The target is a bacterial DUF1214 domain-containing protein, or possibly one domain of it.

Target sequence: MNVVPEDNDGNTPYTLTIAEKVPVDGFTSITVYNSKGYLEKNSLDAYSINNVTAQKNQDGTVTIHFGGDPSNSNYLPITPGWNYIVRMYQPKKELLEGSWKFPDSKAVK

Starting nanobody, numbered sequentially along the chain: QVQLQESGGGLVQAGGSLRLSCAASGSIGIIDPMGWYRQAPGKQREFVAISKIAGSFVAGSVKGRFTISRDNAKNTVYLQMNSLEPEDTAVYYCNVFYGFQDYWGQGTQVTVSA

Predicted starting complex, target first:
């Protein structure tokens, strides 16, 4: 699932908050790409957050920070024309039938 | 363009091991993800394992028997297959994502005899 944020100018931060349980038997990951679909090299080597390594909030949710303050948990750098891809491996019935939808990201104003 | 070269398939007795390799070449930057799928005769292609820069995952059906790893310097992904069973018999395909495209290898046959 490719998501192109409305304000993907590289200067507008976004957050994505993911529920504790995504309906997959496997692996969920979020990867940031540049406008051409390549990983943009950065000094943090930070390209992707997944459900195994992500730092969780107290309520069990995960918040991913696209751009903004690099000290935030689950931080991914962004560049002009950026987008992200959600990959869900071994999805459960709820996801396949569309009774569960992946959350939208939100711009940080 | 990305070119994929798979190797390591063959015939093995049940309980045996094989190691598959897939080398990506071409004018390419950082590749992520790289993975393995398989297709048995008369079945749909199914997910086997995925390697990402941050972590890896194997399908439940092969968990504990198969391990995926990568050598980033060589742009190569490996699938170590242990405790092979006849139901693992399939054509194994390497997959990489680059430039908004999925690239697939030609496939390598793995045959596990009883």
């Amino acid at each position: 699932m490719n998501v192109v944020p409305e304000d993907n100018d590289g200067n507008t931060p976004y957050t994505l908050t993911i529920a504790e349980k995504v309906p997959v038997d496997g692996f969920t990951s979020i990867t940031v790409y540049n406008s051409k679909g390549y990983l943009e090299k950065n000094s943090l080597d930070a390209y992707s957050i997944n459900n195994v390594t992500a730092q969780k909030n107290q309520d069990g949710t995960v918040t991913i920070h696209f751009g903004g303050d690099p000290s935030n948990s689950n931080y991914l750098p962004i560049t002009p024309g950026w987008n992200y891809i959600v990959r869900m491996y071994q999805p459960k019935k709820e996801l396949l039938e569309g009774s569960w939808k992946f959350p939208d990201s939100k711009a940080v104003k | 363009q990305v070119q994929l070269q798979e190797s390591g398939g063959g015939l093995v007795q049940a309980g045996g091991s094989l190691r598959l390799s897939c080398a990506a070449s071409g004018s390419i930057g950082i590749i992520d993800p790289m993975g393995w799928y398989r297709q048995a005769p008369g079945k749909q292609r199914e997910f086997v394992a995925i390697s990402k820069i941050a972590g890896s995952f194997v399908a439940g059906s092969v968990k504990g028997r198969f391990t995926i790893s990568r050598d980033n310097a060589k742009n190569t992904v490996y699938l170590q297959m242990n405790s092979l069973e006849p139901e693992d018999t399939a054509v194994y395909y390497c997959n990489v994502f680059y430039g908004f495209q999925d690239y697939w290898g030609q496939g390598t046959q793995v045959t596990v005899s009883a």

All the structures and outcomes here are computed predictions, plausible but unverified by experiment.

The first round pairs D32E in CDR1 with S56T in CDR2. The nanobody's Asp32 makes a backbone hydrogen bond with target Tyr33, while its Ser56 has no stable partner. Predicted target binding is greatly diminished in this mutant. No reliable pose emerges, so contacts cannot explain why two conservative changes cost so much.

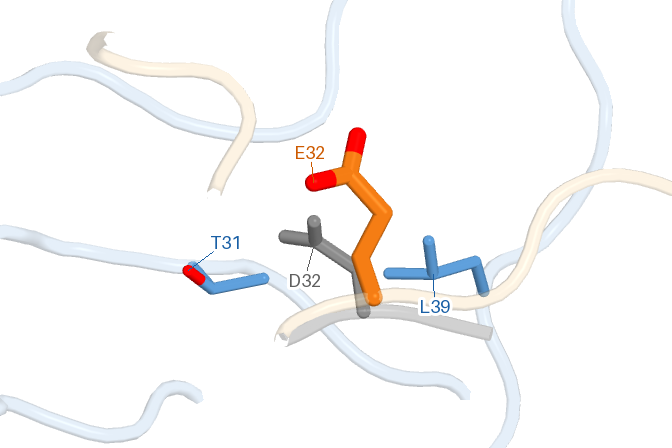
D32E overlaid on the parent's pose near target Thr31 and Leu39, with the old side chain gray, the new one orange and target residues blue. These views use one predicted model apiece and draw its polar contacts as dashes; the text follows the consensus of the predictions, so the two can differ.

Next come I30L and P33K, in CDR1, where Ile30 rests against target Leu39 and Pro33 against target Arg87. With these changes, the binder is predicted to hold the target far less firmly. Its placement is uncertain. A lysine beside Arg87 could be repelled, though the leucine may contribute too.

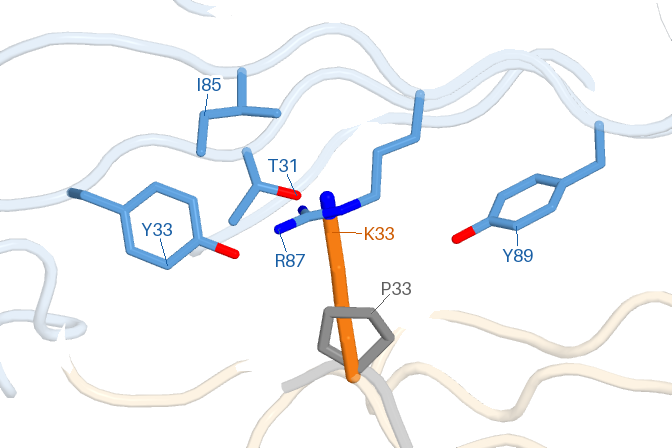
P33K overlaid on the parent's pose, near target Tyr33, Arg87 and Tyr89.

The third round combines G29D, S56T and F100R. Of these binder positions, only Phe100 in CDR3 has steady contacts, with target Ser35, Lys36, Gly37 and Asn83. In this variant, modelled recognition is poorer than in the parent sequence. Arg100 hydrogen-bonds to the backbone of target Ser35 but leaves Asn83, and the binder's Gly99 loses its backbone bond to target Gly37. Asp29 and Thr56 find no partners, so a disturbed CDR3 is a plausible cause.

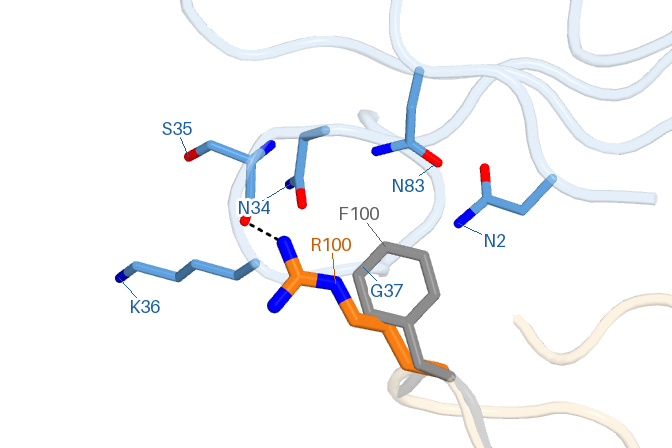
F100R beside target Ser35, Lys36, Gly37 and Asn83.

D32E returns, now with F97N. Binder Asp32 bonds to target Tyr33, and Phe97 in CDR3 lies against both that tyrosine and Ile85. When the pair is introduced, the computed complex is much weaker. There is no trustworthy pose. A small amide would probably cover this hydrophobic patch poorly, but D32E has also appeared in an earlier loss.

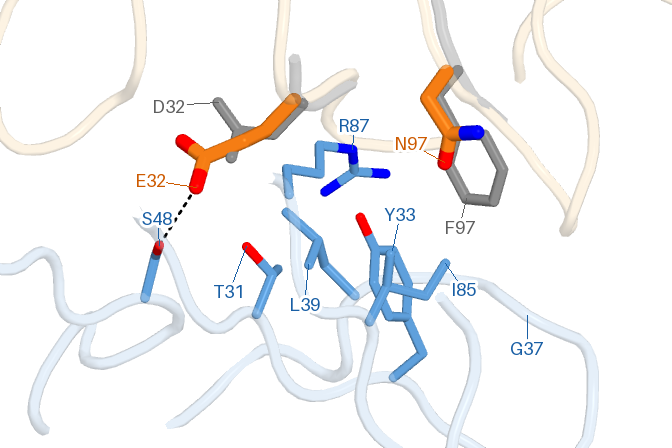
D32E and F97N near target Tyr33, Ile85 and Arg87.

I30T and F57I follow. Binder Ile30 touches target Leu39, and Phe57 in CDR2 spreads across target Gly26, Phe27, Tyr89 and Gln90. The mutant's predicted binding is diminished. Thr30 still reaches Leu39, but Ile57 keeps only Gly26 and Phe27, and framework Gly60 loses its backbone bond to target Gln90. Reduced coverage around Gln90 may outweigh small packing gains elsewhere in CDR2.

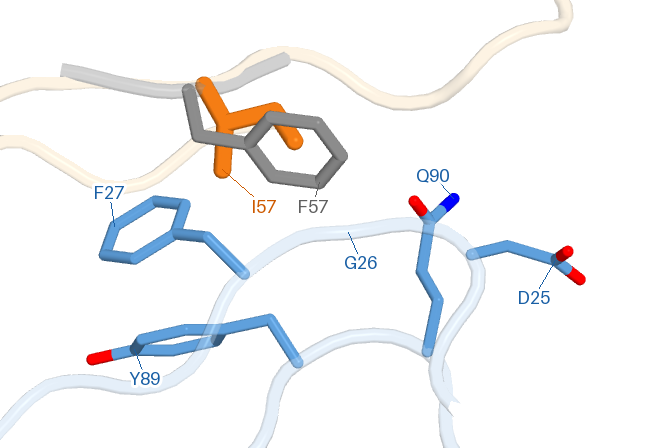
F57I with target Gly26, Phe27, Tyr89 and Gln90.

Round six joins A54S to F100R. Ala54 in CDR2 has a backbone hydrogen bond to target Asn50, and binder Phe100 covers target residues 35 to 37 and Asn83. With both changes, the binder is expected to grip less firmly. Ser54 trades the Asn50 bond for packing on target Ser48, and binder Asp32 loses its bond to target Tyr33. Arg100 again comes with loss of the bond between binder Gly99 and target Gly37, which suggests that arginine fits badly here.

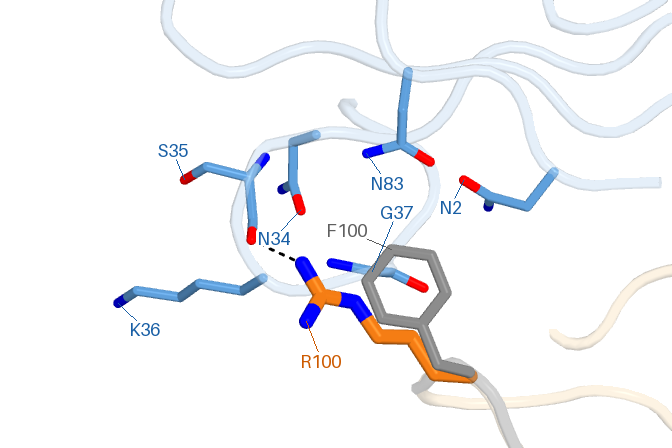
F100R near target Asn34, Ser35, Lys36 and Gly37.

D32M, Y98L and F100D then alter binder residues that meet, respectively, target Tyr33, Tyr38 and the loop around Lys36. In this variant, predicted recognition is far poorer than in the parent sequence. The nanobody has no dependable position. Removing two aromatic rings from CDR3 could be costly, but the three effects cannot be separated.

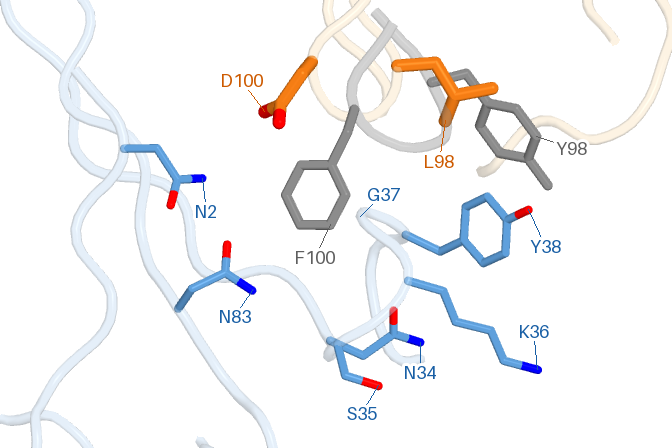
F100D and Y98L overlaid on the parent's pose, near target Lys36, Gly37 and Tyr38.

The next pair is I53Y and G99L. Ile53 in CDR2 leans on target Tyr47, and Gly99 in CDR3 bonds backbone to backbone with target Gly37. When these are introduced, the modelled complex is much weaker. Tyr53 keeps the Tyr47 contact, while Leu99 packs against Gly37 and Tyr38 without the hydrogen bond. Binder Lys52 also leaves target Phe27, and binder Phe57 leaves target Tyr89 and Gln90, so the added bulk may shift the whole nanobody.

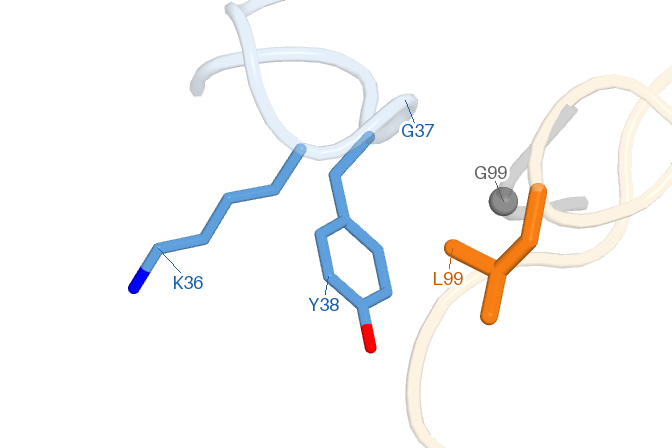
G99L beside target Lys36, Gly37 and Tyr38.

A54G, F97L and G99T come together in round nine. Binder Ala54 and Gly99 make backbone bonds to target Asn50 and Gly37, and binder Phe97 contacts target Tyr33 and Ile85. Computed binding is sharply diminished in the mutant. Without a credible pose, I can only suspect altered loop conformations or the missing ring.

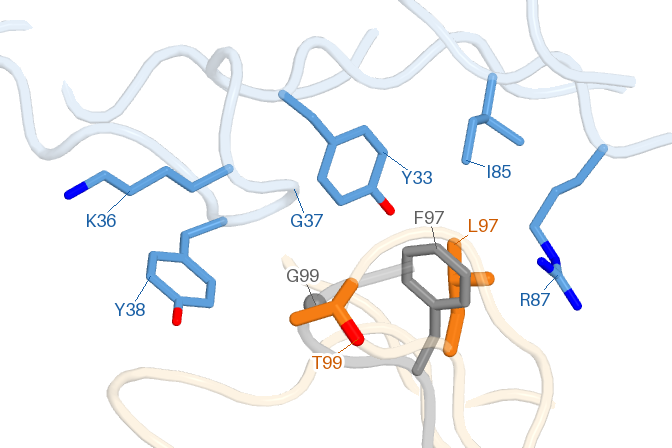
F97L and G99T near target Tyr33, Gly37, Tyr38 and Ile85.

I30S and A54S put serines at the binder's contacts with target Leu39 and Asn50, respectively. With them, the binder is predicted to hold on much less firmly. The pose is unresolved. Serine offers leucine little hydrophobic surface, which may matter, although neither change is tested alone.

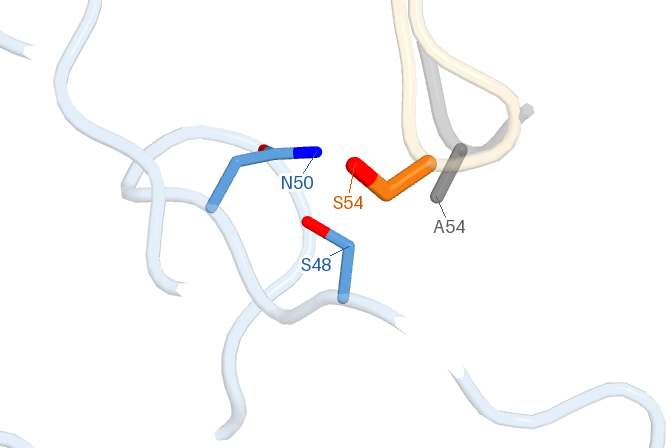
A54S overlaid on the parent's pose, beside target Ser48 and Asn50.

Round eleven makes I50V, A59G and F97L. In CDR2, Ile50 sits on target Phe27 and Tyr89, and Ala59 grazes target Gln90; binder Phe97 covers target Tyr33 and Ile85. Modelled recognition by this variant is far poorer than by the parent sequence. Again no convincing pose appears. Each change trims a side chain, so lost packing is a reasonable guess.

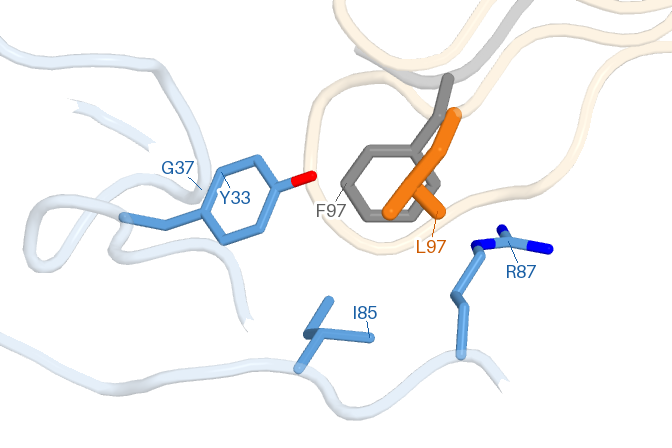
F97L with target Tyr33, Gly37, Ile85 and Arg87.

Now D32E and A54S accompany K52D. Binder Asp32 and Ala54 bond to target Tyr33 and Asn50. Lys52 in CDR2 packs on target Phe27 and Ser29 and hydrogen-bonds to Thr31, close to the positive charge of Arg87. When all three are introduced, the predicted complex is tighter, and this becomes the parent sequence. Asp52 hydrogen-bonds to target Ser29 and Tyr89. Glu32 and Ser54 keep their backbone bonds and add packing, the former on target Leu39 and the latter on Ser48, Ile49 and Asn50. Since both previously appeared only in losing variants, relief of the repulsion with Arg87 is an attractive explanation, though K52D is not isolated.

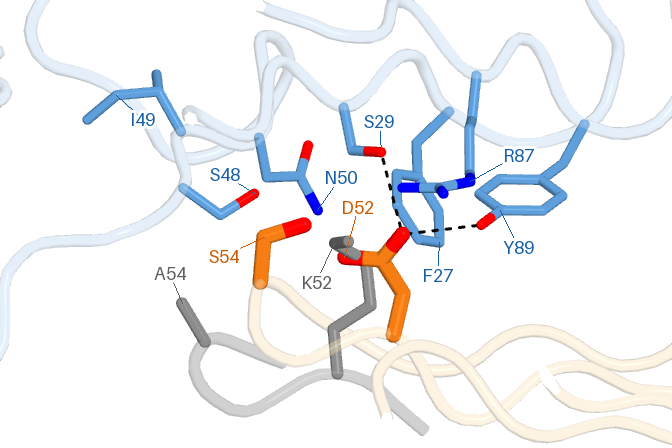
K52D and A54S among target Phe27, Ser29, Asn50, Arg87 and Tyr89.

On this new parent come G55T, S56G and Y98D. Binder Gly55 and Ser56 brush target Phe27, Gly55 also brushes Asn50, and binder Tyr98 lies against target Tyr38. The mutant's expected binding is greatly diminished. Thr55 gains packing and a hydrogen bond to Asn50, but Gly56 and Asp98 have no steady contacts, and binder Asp52 exchanges its bonds to target Ser29 and Tyr89 for one to Asn50. Those losses probably outweigh the gains.

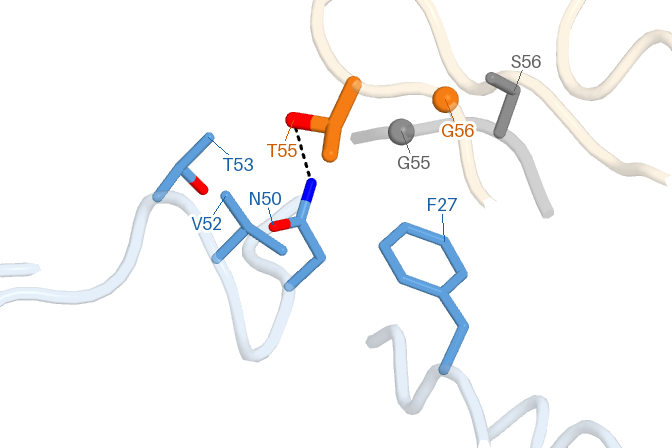
G55T and S56G near target Phe27, Asn50 and Val52.

S56T is tried next with Q101R. Binder Ser56 only skims target Phe27, and Gln101 in CDR3 has no regular partner. With this pair, the binder is predicted to hold the target more firmly, and both changes are carried forward. Thr56 still just skims Phe27 and Arg101 finds no partner, so the contacts leave the gain unexplained.

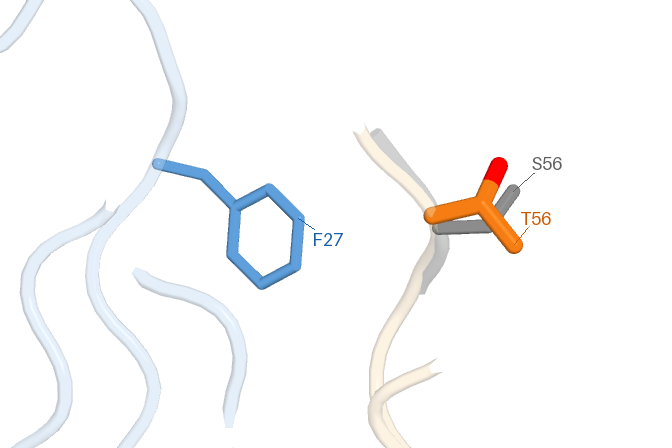
S56T beside target Phe27.

P33S and F100M follow. Binder Pro33 packs against target Arg87, and binder Phe100 against target Ser35, Lys36, Gly37 and Asn83. In this variant, computed recognition is improved over the parent sequence, which it replaces. Ser33 hydrogen-bonds to Arg87, and Met100 turns toward target Tyr33 and Ile85 while keeping Gly37. Binder Glu32 gains a bond to target Thr31, although some other contacts lapse, including its backbone bond to Tyr33. A polar partner for the arginine and a flexible hydrophobic side chain in CDR3 could both help.

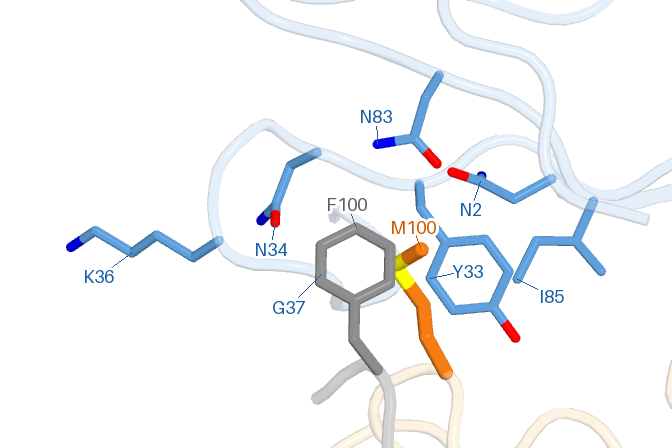
F100M among target Tyr33, Gly37, Asn83 and Ile85.

Round sixteen brings E32R and T56N. Binder Glu32 now hydrogen-bonds to target Thr31 and Tyr33 and forms a salt bridge with Arg87, while binder Thr56 lightly touches target Phe27. When the two are introduced, the modelled complex is weaker. Asn56 behaves much like threonine, but Arg32 loses those polar bonds and puts a positive charge beside Arg87, which also loses its contacts with binder Ser33 and Phe97. Repulsion is the likely culprit.

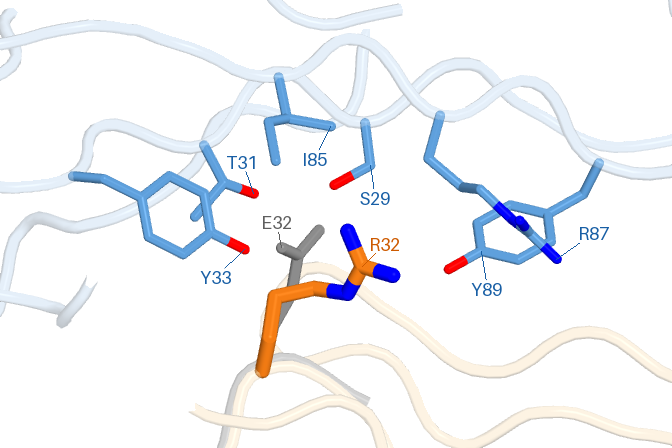
E32R near target Thr31, Tyr33 and Arg87.

F57N is then paired with G99L. Binder Phe57 covers target Asp25, Gly26, Phe27 and Gln90, whereas binder Gly99 now only grazes target Gly37 and Tyr38. Predicted binding is roughly preserved in the mutant, and the parent sequence stays. Asn57 keeps Phe27 and hydrogen-bonds to Gln90, Leu99 packs on Tyr38, and binder Glu32 leaves target Thr31. Gains and losses may cancel, and leucine is perhaps tolerated because position 99 no longer has a backbone bond to lose.

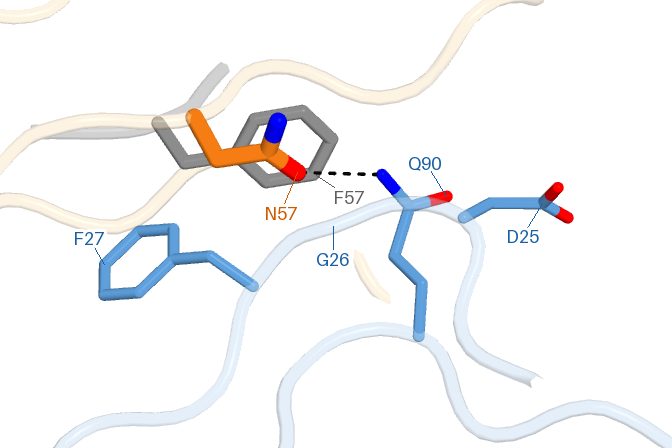
F57N with target Asp25, Gly26, Phe27 and Gln90.

T56G and G99W alter the binder's light contacts with target Phe27 and with Gly37 and Tyr38, respectively. With these changes, the binder is expected to hold the target far less firmly. Gly56 loses its contact and Trp99 packs on Tyr38. Binder Ile30 leaves target Lys41 and binder Glu32 leaves target Thr31, but both did so in the previous round too, so they hardly explain the drop. Tryptophan may be too large, or glycine may loosen CDR2.

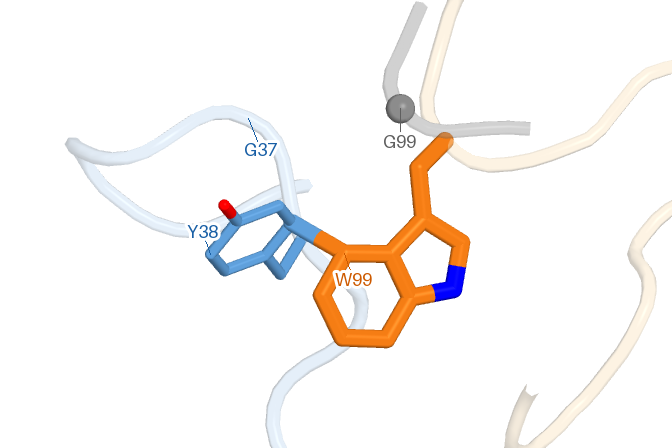
G99W beside target Gly37 and Tyr38.

The best design is therefore the one from round fifteen, carrying D32E, P33S, K52D, A54S, S56T, F100M and Q101R. It has a confidently modelled interface and is predicted to bind far better than the starting nanobody.

Final sequence: QVQLQESGGGLVQAGGSLRLSCAASGSIGIIESMGWYRQAPGKQREFVAISDISGTFVAGSVKGRFTISRDNAKNTVYLQMNSLEPEDTAVYYCNVFYGMRDYWGQGTQVTVSA

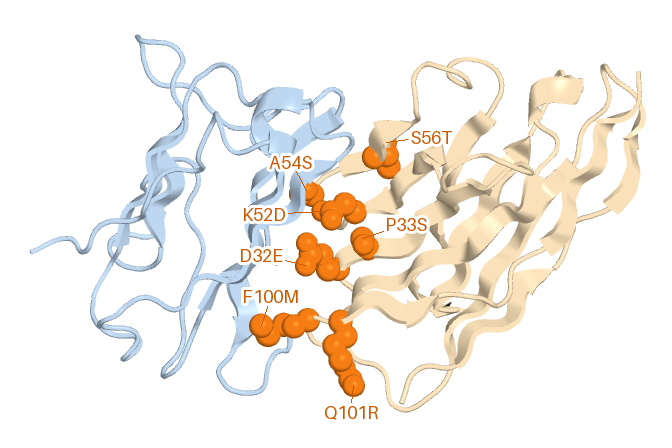
The final complex, with the target pale blue, the binder pale orange and side chains that differ from the start as orange spheres.

The predictions favor a binder that surrounds target Arg87 with acidic or small polar groups: glutamate at 32 for the salt bridge, serine at 33 for a hydrogen bond, and aspartate at 52, which bonds to nearby target Tyr89. A small serine at binder position 54 suits target Ser48 and Asn50 in that setting.

Around this polar center, they favor hydrophobic cover. The binder's Ile30 meets target Leu39, its Ile50 meets Tyr89, its Ile53 meets Tyr47, and its Phe57 meets Phe27 and Gln90, although asparagine at 57 is tolerated alongside Leu99. In CDR3, Phe97 and Met100 share target Ile85, and Tyr98 lies on target Tyr38.

The modelled results argue against positive charge at binder positions 32, 33 and 52, charged residues at 100, smaller side chains at 30, 97 and 98, glycine at 56 and tryptophan at 99. Every round combines changes, so these preferences remain inferences, and a change that appears in a losing variant can still belong in a better one.